Q: A glutamate sits beside a stretch of hydrophobic side chains on RimM, a ribosome maturation factor from a Marinimicrobia bacterium. What binder faces it?

The target, possibly one domain of the protein: MNSLTKKIPLGEILKPHGIKGELKILFYNEESKSLQKDQKVFLESPQKNIIEFKIERIFYSFRKNRIKFFDINTINDADDLRGYIVNVDRNDLPKINDSEYYLSDLVGYSLIDKSNNNYGKVTEVLALPANSVLNISKDDKEYLIPLIDDVVLEVDQDQEVIIIDPIEGLFI

The starting minibinder: SNPWLYDMLYRMNQVFKSNGGKMTFEEFKVAVKKVYNLIKDKYPENGYPSEEYIRKIYEAVKLMQ

The two are predicted to dock like this:
Amino acid sequence: MNSLTKKIPLGEILKPHGIKGELKILFYNEESKSLQKDQKVFLESPQKNIIEFKIERIFYSFRKNRIKFFDINTINDADDLRGYIVNVDRNDLPKINDSEYYLSDLVGYSLIDKSNNNYGKVTEVLALPANSVLNISKDDKEYLIPLIDDVVLEVDQDQEVIIIDPIEGLFI
Amino acid sequence: SNPWLYDMLYRMNQVFKSNGGKMTFEEFKVAVKKVYNLIKDKYPENGYPSEEYIRKIYEAVKLMQ
Repeated sequence: MNSLTKKIPLGEILKPHGIKGELKILFYNEESKSLQKDQKVFLESPQKNIIEFKIERIFYSFRKNRIKFFDINTINDADDLRGYIVNVDRNDLPKINDSEYYLSDLVGYSLIDKSNNNYGKVTEVLALPANSVLNISKDDKEYLIPLIDDVVLEVDQDQEVIIIDPIEGLFI
Repeated sequence: SNPWLYDMLYRMNQVFKSNGGKMTFEEFKVAVKKVYNLIKDKYPENGYPSEEYIRKIYEAVKLMQ
């Protein structure tokens, strides 16, 4: 297996559910639903050891998500996975339409306007239910930029830039 | 990851929405104080935000309406 493959963390194993190997899981992005039956995933221990599993079943329910892995069939097996982070290969994430991107991909992108003025770099993306907010660092100052069509005109993944309209008030 | 900022933005967006999508900065500051007091025990490392930072939050939330 190529260890250079980029892994994307999707959630954390909380604790066993029931006695037959099911697990409660916290997904970092509750809206993603990117995992499915038969998908290969990589569980990362707190000690950074990685174990490969395949999803037998997944149950999406707000704040009550459950997952079952093949070969994890008892509560003792499930309990051993407590605290593990569930990762996937970046290339295994579902393809999205041209106007969509994974929010985690935006960290490190530069904000520029149509005149190529630089407005800083994305340090964090806060995925609120209705809109996301970009946390930007420019000259050691923090700025909060809503990811809305009025402000964000284009996302260029090839150049790793976000083209913005710097509406009055955003860079105060 | 900044869980305090997420929680504050989430709650202040809901407050703004509950006020019909319009709030003055002064009304917003009053609401920030109430929300801060509701959540401060969850984030002991975060003090009360500066007025400058509250304005950054205000402008972002206002645009999301």

A: Helices 1 and 3 meet target strands and loops around that glutamate, Glu142. All structures and binding effects here are computed, not measured. Residues numbered above 100 are the target's; the rest are the binder's unless noted. Each trial is compared with the baseline, the best design so far.

Q: What does the first trial, p.Tyr53Lys + p.Lys56Tyr, do?

A: It is predicted to be very harmful. In helix 3, Tyr53 hydrogen-bonds to Glu142, while Lys56 bonds to that residue's backbone and lies against Tyr143 and Ile172. The variant has no reliable placement, and neither mutation can be blamed alone.

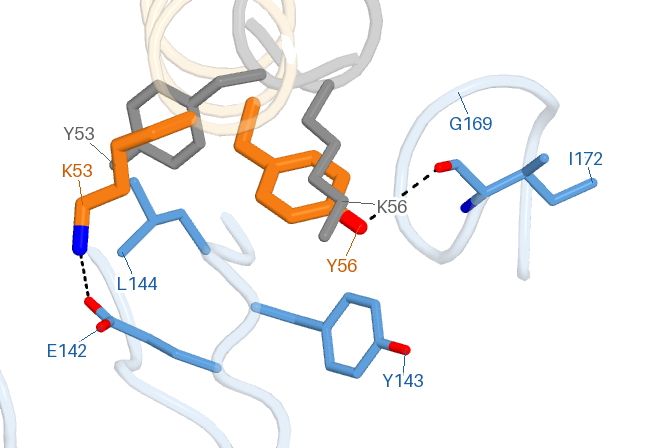
Overlay of p.Tyr53Lys + p.Lys56Tyr near Glu142, Tyr143 and Ile172, with old side chains gray, new ones orange and target residues blue. Only one of the repeated predictions is pictured each time, with dashes for its possible hydrogen bonds; the discussion ignores those that don't recur across predictions.

Q: And p.Ile57Val?

A: It is predicted to be harmless but no gain, so the baseline stays. Either side chain only grazes Leu144, which suggests the extra carbon matters little.

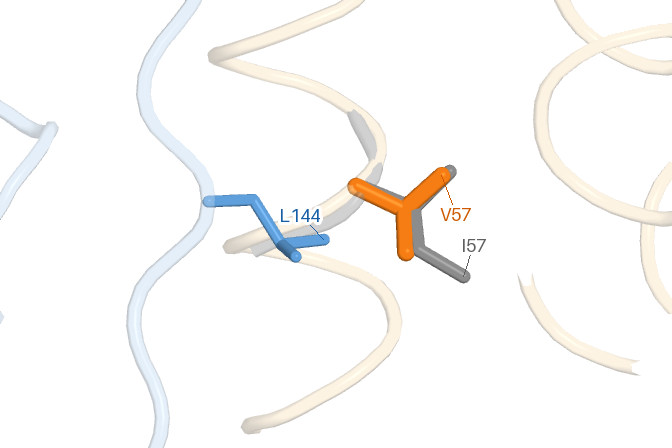
Mutation p.Ile57Val beside Leu144.

Q: What about p.Tyr53Arg + p.Ala60Val?

A: This scores above the baseline and replaces it. Arg53 forms a salt bridge with Glu142 in place of tyrosine's hydrogen bond. Ala60 rests only on Pro146, whereas the larger valine also reaches Val133 and Leu144. Charge pairing and fuller hydrophobic contact could each contribute.

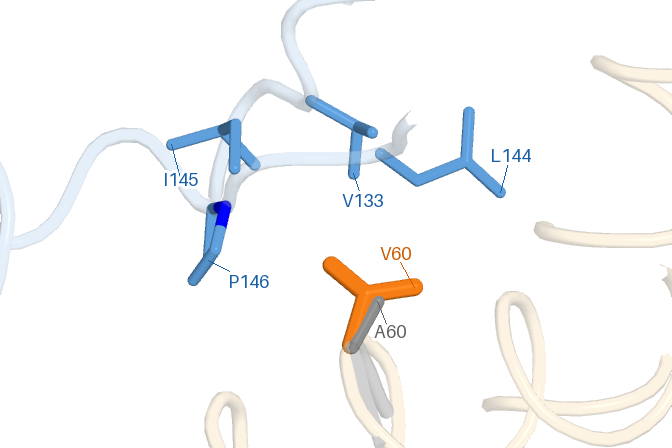
Mutation p.Ala60Val among Val133, Leu144 and Pro146.

Q: How does p.Asn2His + p.Met64Gly fare?

A: The pair is predicted to be harmful. His2, in the opening loop, keeps the backbone hydrogen bond to Glu124 and adds another. Glycine, however, gives up methionine's packing against Leu128, Asn131, Val133 and Pro146, and helix 1 loses contact with Ala127 and Val133. Removing that side chain may outweigh histidine's gain.

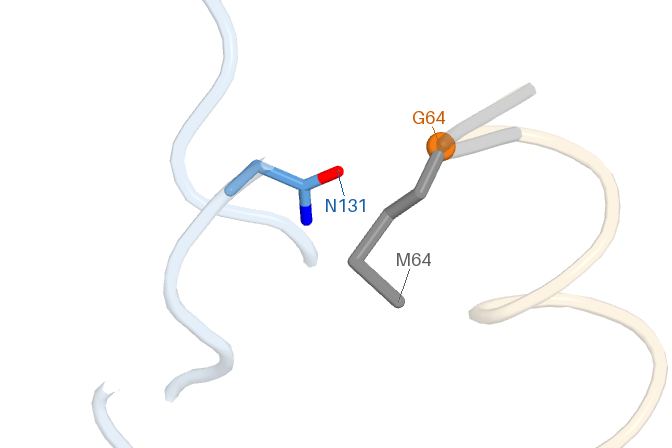
Overlay of p.Met64Gly beside Asn131.

Q: Next, p.Arg55Ile + p.Lys56Ile + p.Glu59Tyr?

A: It scores far below the baseline. Arg55 lies against Ile172, Lys56 bonds to the Glu142 backbone, and Glu59 brushes Gly169. Isoleucine's side chain cannot supply that bond, but the variant's position is too uncertain to identify a cause.

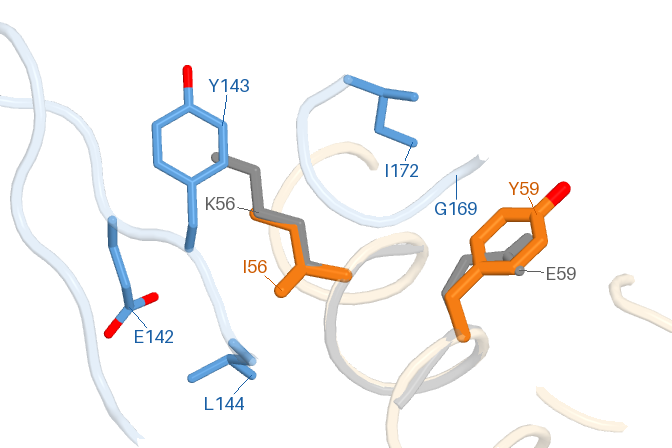
Overlay of p.Lys56Ile + p.Glu59Tyr near Glu142, Gly169 and Ile172.

Q: What happens with p.Leu5Ala?

A: This mutation alone is predicted to be very harmful. Leu5, in helix 1, nestles against Leu126 and Leu144, and with alanine no dependable arrangement emerges. A methyl group is probably too short to cover those leucines.

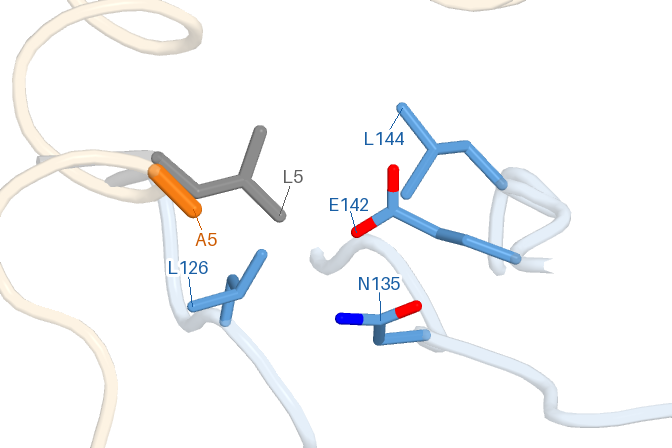
Overlay of p.Leu5Ala near Leu126 and Leu144.

Q: And p.Leu5Lys + p.Leu9Tyr?

A: The result scores far below the baseline, with no trustworthy binding geometry. Leu5 covers Leu126 and Leu144, and Leu9 covers Leu128 and Val133. A charge and a bulky polar ring may both suit that oily surface poorly.

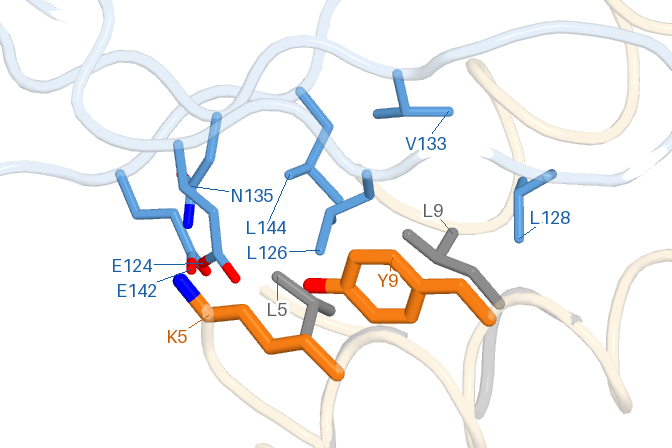
Overlay of p.Leu5Lys + p.Leu9Tyr near Leu126, Leu128, Val133 and Leu144.

Q: What comes of p.Asn19Lys + p.Lys56Gln?

A: The pair is predicted to be helpful and becomes the baseline. Position 19 has no lasting target contact either way. Gln56 keeps the bond to the Glu142 backbone, so a neutral donor seems sufficient, though lysine's packing against Glu142 and Tyr143 goes. The contacts leave the gain unexplained.

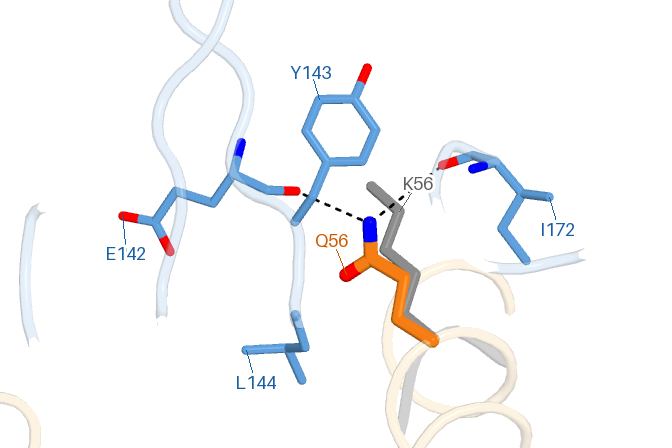
Overlay of p.Lys56Gln near Glu142, Tyr143 and Ile172.

Q: What about p.Glu52Ile?

A: It scores above the baseline and is carried forward. Both residues only skim Ile172, so contacts reveal little. Removing a negative charge near a hydrophobic residue and an acidic site may be the benefit.

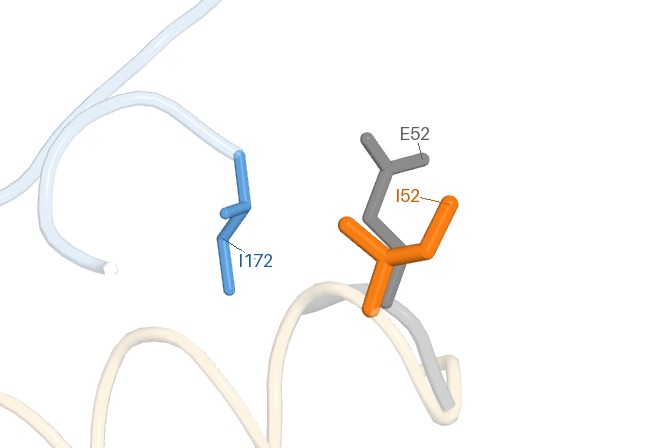
Mutation p.Glu52Ile beside Ile172.

Q: How does p.Leu9Met + p.Arg53Glu compare?

A: It is predicted to be very harmful. Met9 retains Leu128 and Val133 and adds Leu144, though Tyr6 leaves Leu126. Glu53 loses the salt bridge and any lasting target contact. Repulsion from Glu142 is a likely cause, although methionine is not tested separately.

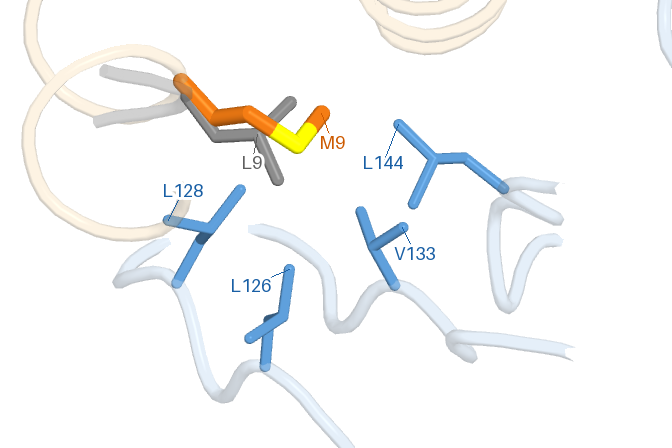
Mutation p.Leu9Met among Leu126, Leu128, Val133 and Leu144.

Q: And p.Asp7Glu?

A: The mutation is predicted to be harmless, scoring about level, and is not kept. Neither acid engages the target steadily. Tyr6 picks up the target's Tyr28 without evident benefit.

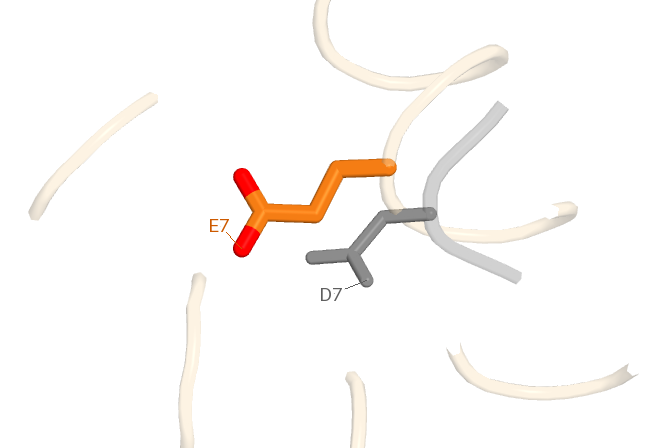
Mutation p.Asp7Glu, with no target residue close enough to draw.

Q: What does p.Ser1Pro + p.Gln56Met + p.Glu59Asp do?

A: That combination scores far below the baseline. Position 1 stays marginal, near Glu124. In the baseline, Gln56 hydrogen-bonds to the backbones of Glu142 and Ile172, which methionine fails to do. The shorter Asp59 hardly reaches Gly169, the binder shifts, and Arg55 leaves Ile172. The lost bonds may have held helix 3 in place.

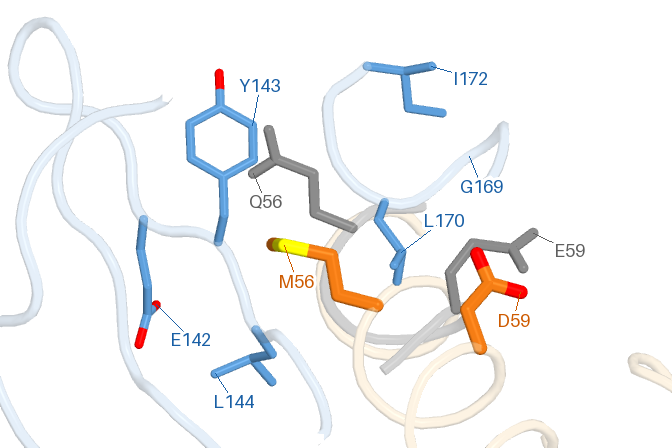
Mutations p.Gln56Met + p.Glu59Asp near Glu142, Gly169 and Ile172.

Q: How about p.Tyr36His + p.Glu59Leu + p.Met64Ile?

A: Together they are predicted to be helpful, giving a new baseline. Position 36, in helix 2, stays off the interface. Leu59 keeps Gly169 and adds Leu170, a natural partner for a nonpolar side chain. Ile64 retains Asn131 but gives up Val133 and Pro146.

Elsewhere, Leu9 trades Val133 for Leu126, Tyr10 gains Leu128, and Arg53 bonds to Asn135, while Leu5 loses Leu144 and Gln56 loses its bond to Ile172. No single mutation can take the credit.

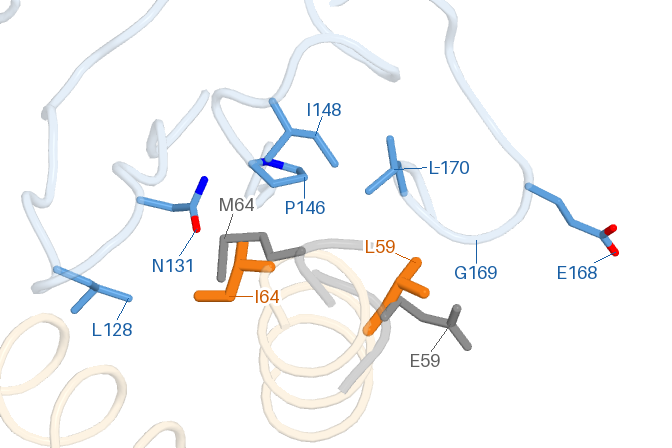
Mutations p.Glu59Leu + p.Met64Ile near Asn131, Pro146, Gly169 and Leu170.

Q: And p.Tyr10His + p.Ile52Phe?

A: This scores below the baseline. Phe52 adds Tyr143 to the contact Ile52 now makes with Ile172, but the smaller His10 keeps only Pro129, losing Leu128. Leu9 also leaves Leu126, and Arg53 leaves Asn135 and Leu144. Those losses plausibly outweigh the added contact.

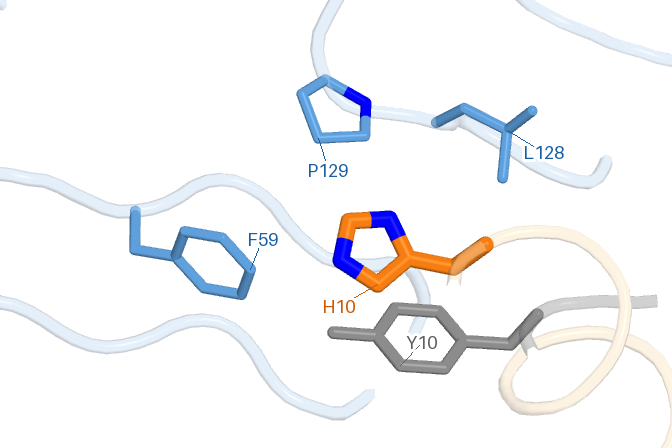
Mutation p.Tyr10His near the target's Phe59, Leu128 and Pro129.

Q: What happens with p.Arg53Met?

A: It is predicted to be harmful. Arginine pairs with Glu142, bonds to Asn135 and leans on Leu144; methionine merely brushes Glu142. Leu5 and Leu9 regain Leu144 and Val133, while Tyr6 loses Ala127 and Arg55 loses Ile172. As the only mutation, it suggests that arginine's charged, hydrogen-bonding tip matters.

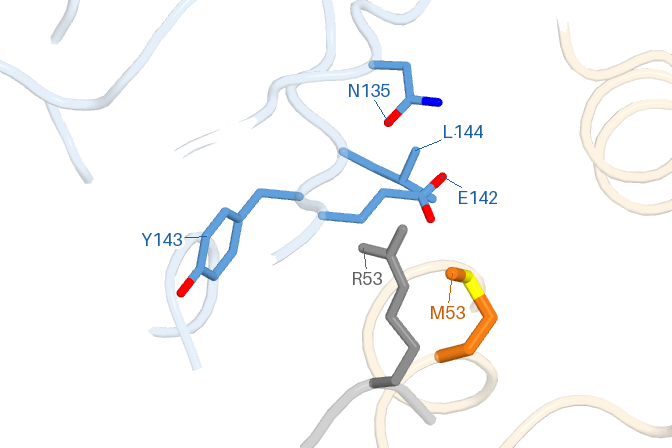
Mutation p.Arg53Met near Asn135, Glu142 and Leu144.

Q: What about p.Asn2His + p.Leu9Glu + p.Val60Ala?

A: The variant scores far below the baseline and cannot be placed reliably. Asn2 bonds to Glu124 through its backbone, which histidine can also do. Glu9 puts a charge where leucine meets Leu126 and Leu128, and Ala60 shrinks the side chain covering Val133, Leu144 and Pro146. Both could weaken the hydrophobic interface.

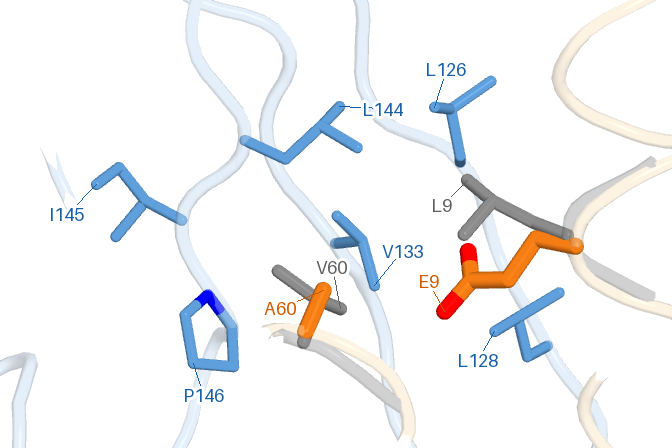
Overlay of p.Leu9Glu + p.Val60Ala near Leu126, Leu128, Val133 and Pro146.

Q: Which design is best overall?

A: The one carrying p.Asn19Lys + p.Tyr36His + p.Glu52Ile + p.Tyr53Arg + p.Lys56Gln + p.Glu59Leu + p.Ala60Val + p.Met64Ile. It scores far above the start, with a confidently predicted interface.

Its sequence: SNPWLYDMLYRMNQVFKSKGGKMTFEEFKVAVKKVHNLIKDKYPENGYPSEIRIRQIYLVVKLIQ

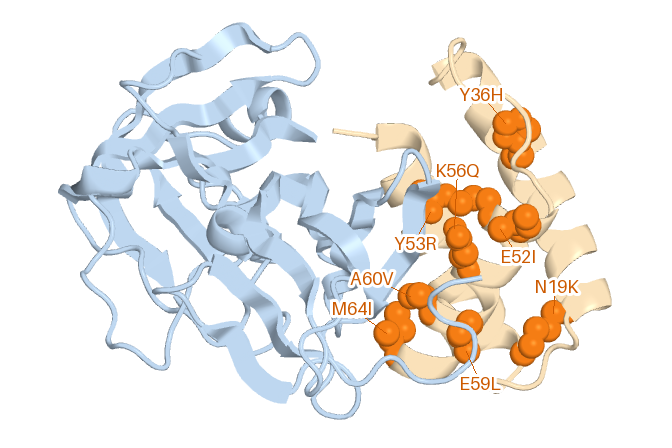
The final complex, target pale blue and binder pale orange, with side chains that differ from the start as orange spheres.

Q: What does this target want from a binder?

A: On helix 1, the predictions favor leucines at 5 and 9 and tyrosines at 6 and 10, covering Leu126 through Pro129. On helix 3, they favor arginine at 53 for Glu142 and Asn135, and a donor such as glutamine at 56 for the Glu142 backbone. Around these sit nonpolar side chains: Ile52 against Ile172, Leu59 against Leu170, Val60 over Val133, Leu144 and Pro146, Leu63 against Pro146 and Ile167, and Ile64 against Asn131.

They disfavor shrinking Leu5 or swapping Arg53 for methionine. Less certainly, since these mutations come in combinations, they argue against charges at 5 or 9, an acid at 53, a hydrophobic residue at 56 and glycine at 64.